Target, the bacterial protein YaeQ: MAQKATIYKAHINVADMDRHVYLDVPHTVACHPSETHRRLMLRLLAWALNADENLTFTKGMSSTDEPDLWTKSLSDEIELWIDLGLPDEKRIRKASNRAKKVIIFAYGNNAATAWWQQNKSKITQSDNISVIYIDDETLSQLESILARTMQIQLTIESEQAWLTSGETSITITPEWWHR

Starting design, a 64-residue helical minibinder: DEQRRRLEERIRAYYRERFEQAKEEVRERRRQNPGMSNAEYHRLLHEPLTALGREEQAALRAVQ

Modelled complex:
Amino acid sequence: MAQKATIYKAHINVADMDRHVYLDVPHTVACHPSETHRRLMLRLLAWALNADENLTFTKGMSSTDEPDLWTKSLSDEIELWIDLGLPDEKRIRKASNRAKKVIIFAYGNNAATAWWQQNKSKITQSDNISVIYIDDETLSQLESILARTMQIQLTIESEQAWLTSGETSITITPEWWHR
Amino acid sequence: DEQRRRLEERIRAYYRERFEQAKEEVRERRRQNPGMSNAEYHRLLHEPLTALGREEQAALRAVQ
Repeated sequence: MAQKATIYKAHINVADMDRHVYLDVPHTVACHPSETHRRLMLRLLAWALNADENLTFTKGMSSTDEPDLWTKSLSDEIELWIDLGLPDEKRIRKASNRAKKVIIFAYGNNAATAWWQQNKSKITQSDNISVIYIDDETLSQLESILARTMQIQLTIESEQAWLTSGETSITITPEWWHR
Repeated sequence: DEQRRRLEERIRAYYRERFEQAKEEVRERRRQNPGMSNAEYHRLLHEPLTALGREEQAALRAVQ
């Protein structure tokens, strides 16, 4: 029996002064019952931090052949592969081989630290993998703004991001474990 | 061609100046209202920068 996804709408308005990207994009995203709200909000943050007209959400967690987000060229080559969480060695290798650039958004506190220690030598040997860690406090603040319809503004300057939604303001300083 | 490249460079330089001016205007408003919340400050900052960025993108497309 197929499980029903919950549909969320997020209007994300980005002023990224580090990349000179200025986008205002409505999103409709499905949150499958097996996906936590925390992961959903991280998907939205990952999009906003890497905002691009061609950046799209995929099927996410249920696909072994797709990232959580990607950009593709006109010739269907994967330019950017974004994974959320703690992918195993097989998935890291697949991503690195299939995409020009890979970004992993790691989270999960002690589990993320253990994962990093286990995988960092392989990851740092690759020329095309970057790893960002997002801490639990940031994710909890993001969860607090989750609603069926969201209005999100993100300003990025000097590698720091300010996310606002209504009266809530969240300061996000991405922690690069590897660039 | 080289002329298009020079025009793009001038457009980017013009908008860099505009971005700095817009940021300074918002900083001045915060100085005049020191009780302004971080949420309000970043909202005030984000709006003009987004408008300028869209304007810059349109200008760059026009010279292609």

The site on YaeQ is mostly β-strand. It takes in N13 to A15, H20 to D24, Q153 to T155, E157, W162, T164, T168 and S169, with M17, G166 and E167 in loops. Every structure and effect described here is computed, and none has been confirmed by experiment.

The first change to the binder, H46E in helix 2, leaves predicted binding about the same. Neither version settles into a reliable position on the target, so there are no contacts to compare and little to learn about this side chain. The starting sequence remains the working design.

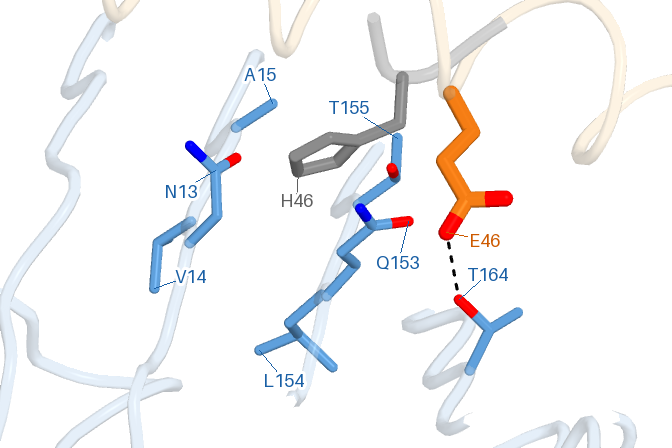
H46E, with the old side chain in gray, the new one in orange and target residues, including N13, A15, Q153 and T155, in blue. Only one of the repeated predictions is pictured each time, with dashes for its possible hydrogen bonds; the description keeps to bonds found in a majority of the models.

P48A, also in helix 2, is predicted to boost binding greatly. The binder now docks in a well-defined way, although A48 itself makes no lasting contact with the target. The likely benefit is structural: proline lacks a backbone NH and tends to kink a helix, while alanine supports a regular one that can present its neighbors to the target. This becomes the working design.

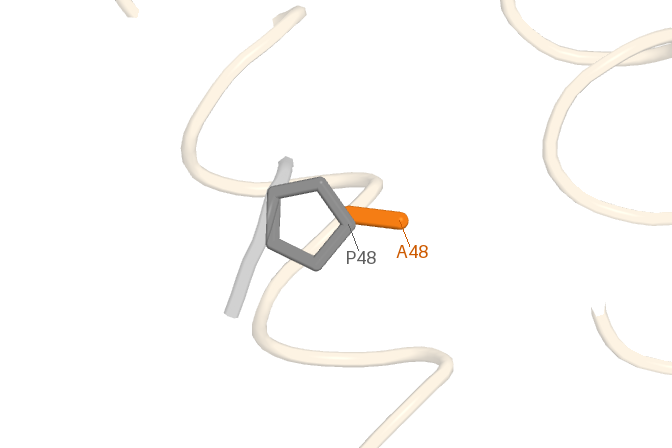
P48A, with no target residue near enough to show.

With A39H, early in helix 2, the design ranks far worse. A39 rests against target E167, and with histidine there the binder loses its defined placement. The ring is probably too bulky for such a close approach to the target loop, and A39 stays.

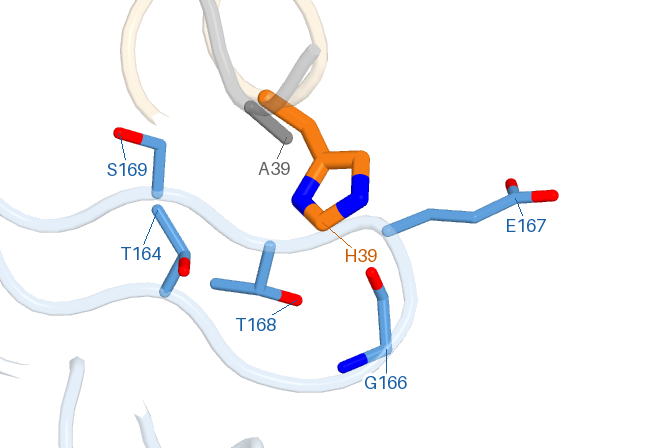
A39H beside target T164 and G166 to S169.

R18Q in helix 1 makes no real difference to predicted binding. Neither arginine nor glutamine engages the target consistently, which fits a position outside the interface. The change is not kept.

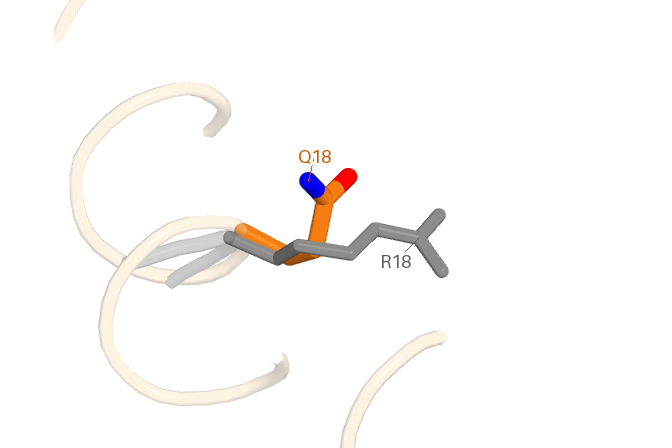
R18Q, with no target residue in range.

L45R in helix 2 is expected to give a stronger binder. The leucine has no stable partner on the target, whereas the long, positively charged arginine forms a salt bridge with target E157. Binder K23 stops packing against that glutamate, and binder E20 no longer holds its own negative charge close to it. The new charge pair plausibly explains the gain, perhaps helped by reduced repulsion. L45R joins P48A in the working design.

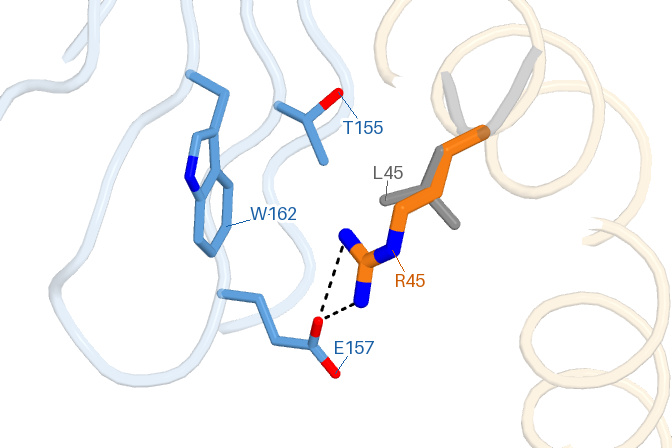
L45R with target T155, E157 and W162.

One helical turn along, L49A is predicted to diminish binding. Both side chains touch target M17, but alanine presumably covers less of the hydrophobic methionine. Elsewhere, binder R12 gains a hydrogen bond to target H20, binder F19 meets target E157, and binder E20 is again near that like charge. These shifts bring no net benefit, and L49 is retained.

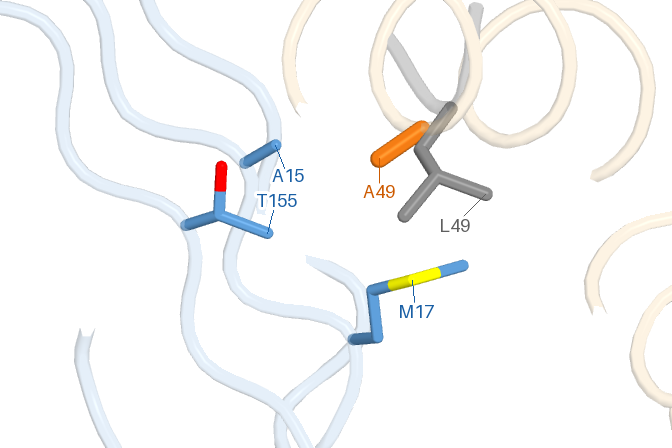
L49A with target A15, M17 and T155.

The design carrying N38I, in helix 2, ranks about level with the working design. Isoleucine only grazes target S169, as asparagine does, so the added hydrophobic surface seems to have little to bury against. N38 stays.

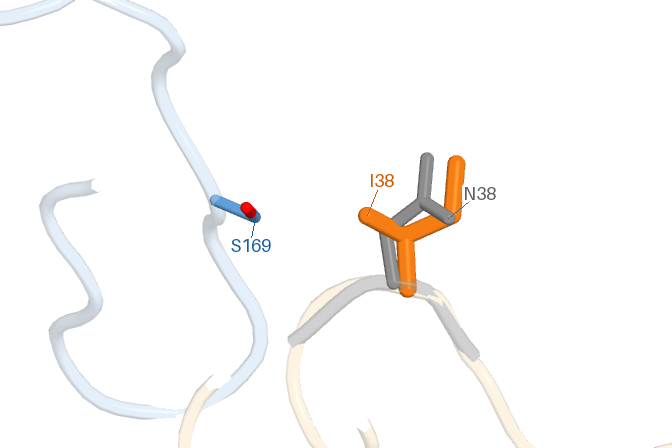
N38I next to target S169.

T50V in helix 2 leaves predicted binding essentially unchanged. Threonine lightly brushes target N13, A15 and Y22, while valine sits against A15. Trading a hydroxyl for a methyl suits that nonpolar neighbor but adds no reach, which may be why it achieves so little. The change is set aside.

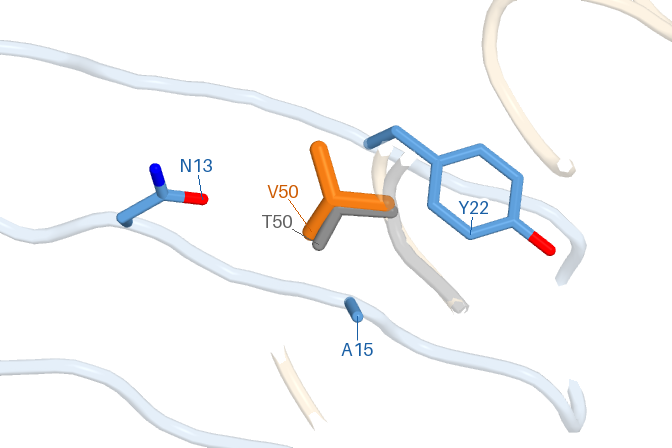
T50V among target N13, A15 and Y22.

N38Q is expected to bind about as well as the working design. Glutamine's extra methylene turns a glancing touch on target S169 into proper packing, but this contact apparently counts for little, and the change is dropped.

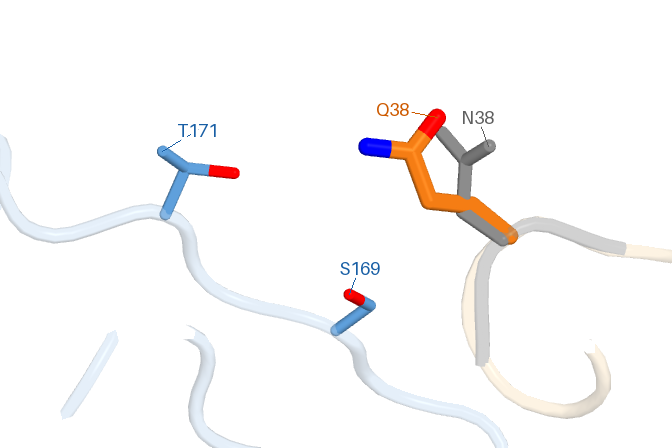
N38Q with target S169 and T171.

In helix 1, E24A has no appreciable effect on the ranking. Neither residue holds a contact with the target, so removing the charge has no evident interaction to alter. The binder keeps E24.

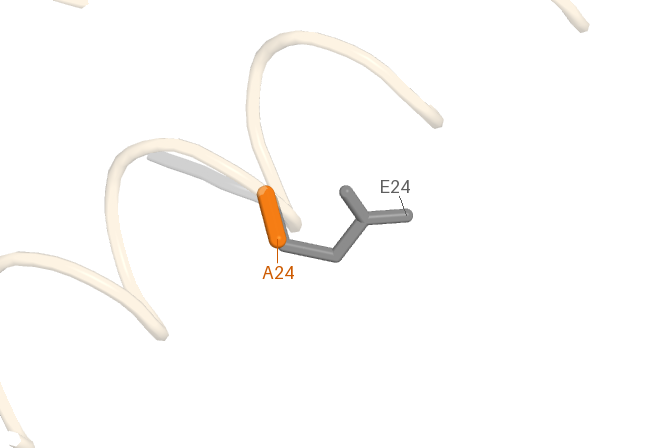
E24A, with no target residue close enough to appear.

The A39K design is predicted to bind much more weakly. On paper its contacts look attractive: lysine keeps alanine's packing against target E167, adds a salt bridge to it and also reaches target T164. However, binder R43 loses its hydrogen bond to the backbone of target G166. Taken with A39H, this suggests that a large residue at 39 disturbs how the helix seats against the loop, even when its charge is complementary. Alanine stays.

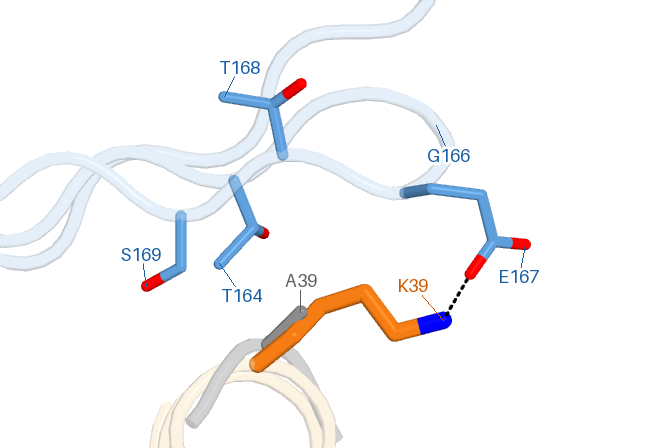
A39K beside target T164, G166 and E167.

L49V ranks about the same as the working design. Valine preserves the contact with target M17 and seems to supply enough hydrophobic bulk where alanine does not. Binder E20 approaches target E157 here too, so that repulsion alone is unlikely to explain the L49A result. Leucine is kept.

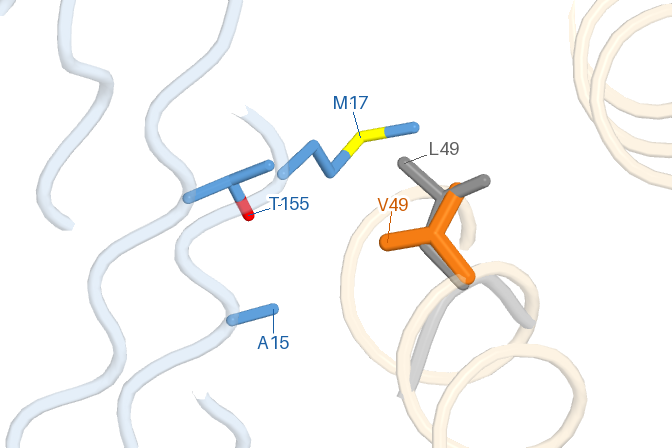
L49V with target A15, M17 and T155.

Late in helix 2, Q57V is neutral for predicted binding. Glutamine hydrogen bonds to the backbone of target H20 and lies against target Y22, while valine keeps only the Y22 contact. Binder E20 and K23 also come up against target E157. The hydrogen bond looks dispensable, but with nothing gained overall, Q57 remains.

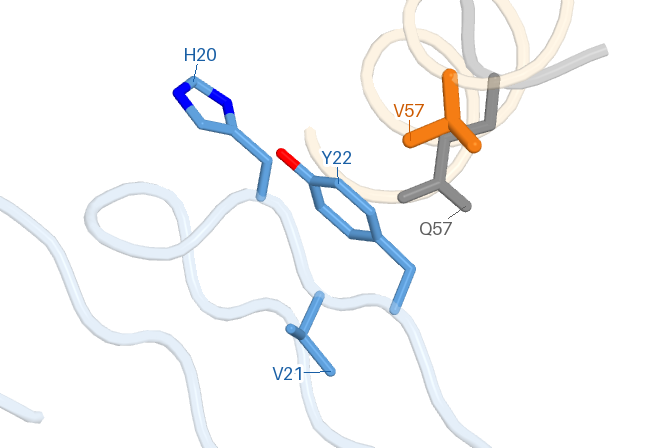
Q57V alongside target H20, V21 and Y22.

R43H in helix 2 neither boosts nor diminishes predicted binding. Arginine's hydrogen bond to the target G166 backbone gives way to one from histidine to target Q153, and binder E47 also bonds to Q153. One polar arrangement appears to substitute for another, which suggests that A39K suffers from more than the lost G166 bond. R43 is retained.

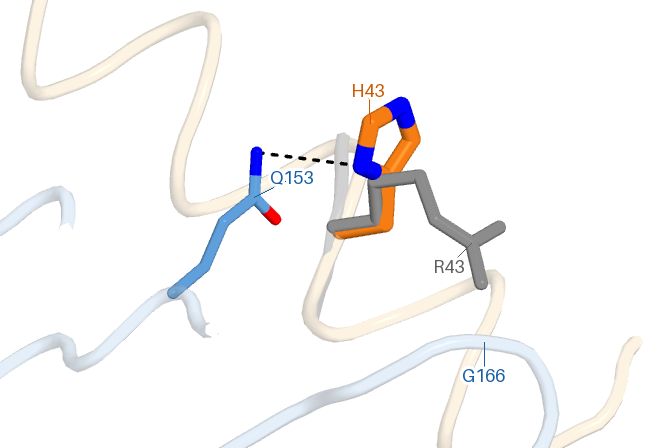
R43H with target Q153 and G166.

With R54K, in helix 2, the ranking holds steady. Arginine skims target N13, Y22, L23 and D24, whereas lysine settles against Y22. The charge is conserved and the modest repacking seems to be an even trade, so the change is not carried forward.

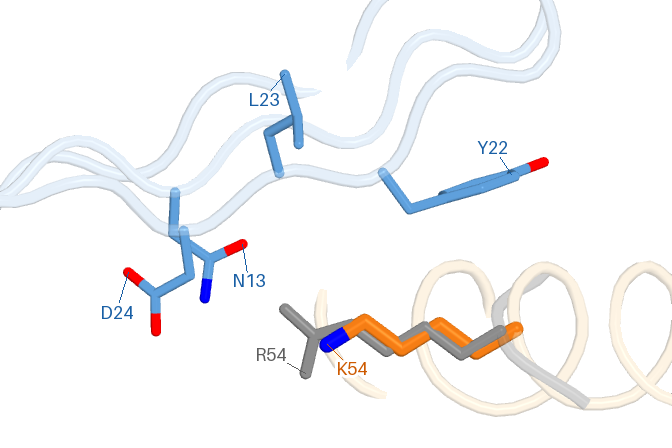
R54K near target N13, Y22, L23 and D24.

L49W is expected to make a far weaker binder. Tryptophan still meets target M17 and extends to T155 and E157, while binder R45 picks up packing against target W162. The added contacts do not themselves explain the loss. A reasonable guess is that the indole crowds a space that fits leucine or valine, and L49 stays.

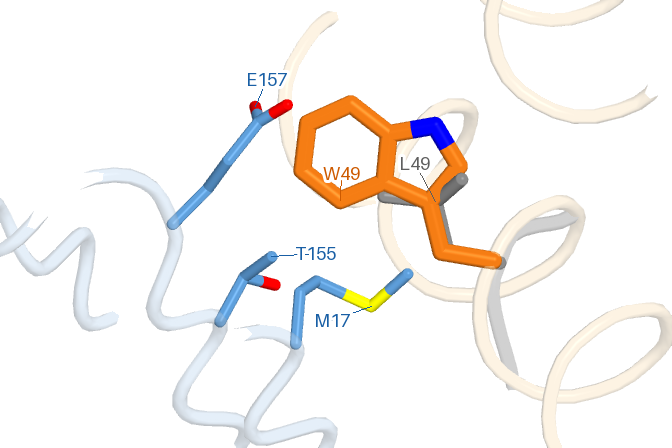
L49W with target M17, T155 and E157.

The T50Y design is predicted to bind more tightly. Where threonine hardly reaches the strands, tyrosine lies against target N13, Y22 and L23. Binder E47 also gains a hydrogen bond to target Q153, and binder R54 gains one to the backbone of target Y22. Since valine makes no difference here, the benefit probably comes from the ring's reach and broad face, which may also help seat the neighboring polar residues. T50Y is kept.

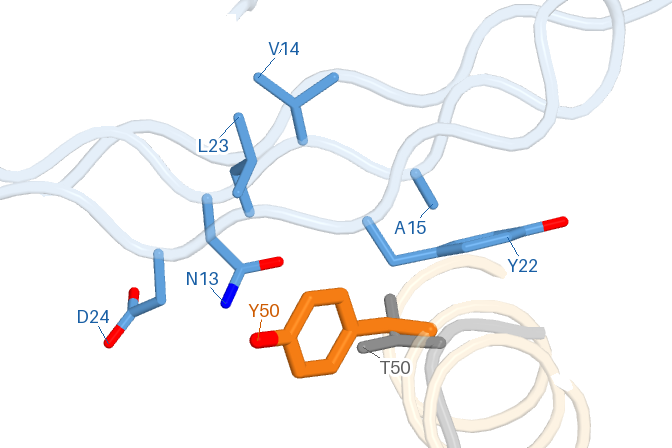
T50Y among target N13 to A15 and Y22 to D24.

The best design overall is P48A+L45R+T50Y, which ranks far better than the start and has a confidently modelled interface: DEQRRRLEERIRAYYRERFEQAKEEVRERRRQNPGMSNAEYHRLRHEALYALGREEQAALRAVQ

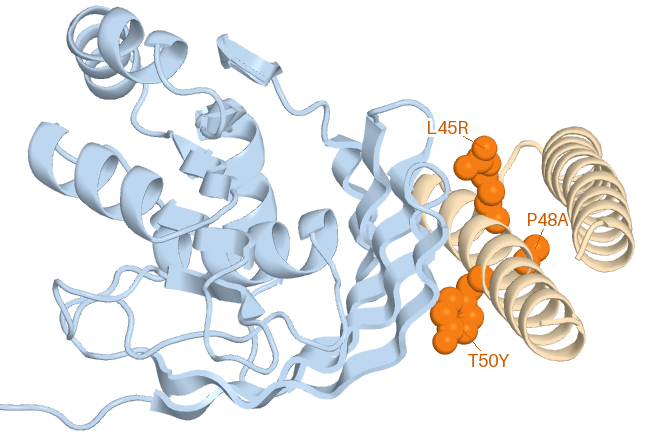
The final complex, with the target in pale blue, the binder in pale orange and the side chains of P48A+L45R+T50Y as orange spheres.

For this target, the predictions favor an unbroken helix 2 laid against the strands, with a helix former such as alanine in place of proline at binder position 48. Along that helix they favor a small residue at 39 against target E167, arginine at 45 to pair with target E157, a medium aliphatic residue at 49 on target M17, and tyrosine at 50 across target N13, Y22 and L23. From helix 1 of the final model, F19 also covers target M17 and K23 forms a salt bridge with target E157, though neither position is varied.

Binder H46 sits at the center of that model. It hydrogen bonds to target N13, T155 and the L154 backbone, and packs against the surrounding strand residues. Its only replacement comes before the binder has a defined placement, so that neutral result is no evidence that it can be spared, and keeping histidine is the cautious choice. Binder positions 38, 43, 54 and 57 tolerate the alternatives tried, as do 18 and 24 away from the interface.

What the predictions disfavor is proline at 48, bulk at 39 even when it brings a salt bridge, and a residue at 49 as small as alanine or as large as tryptophan.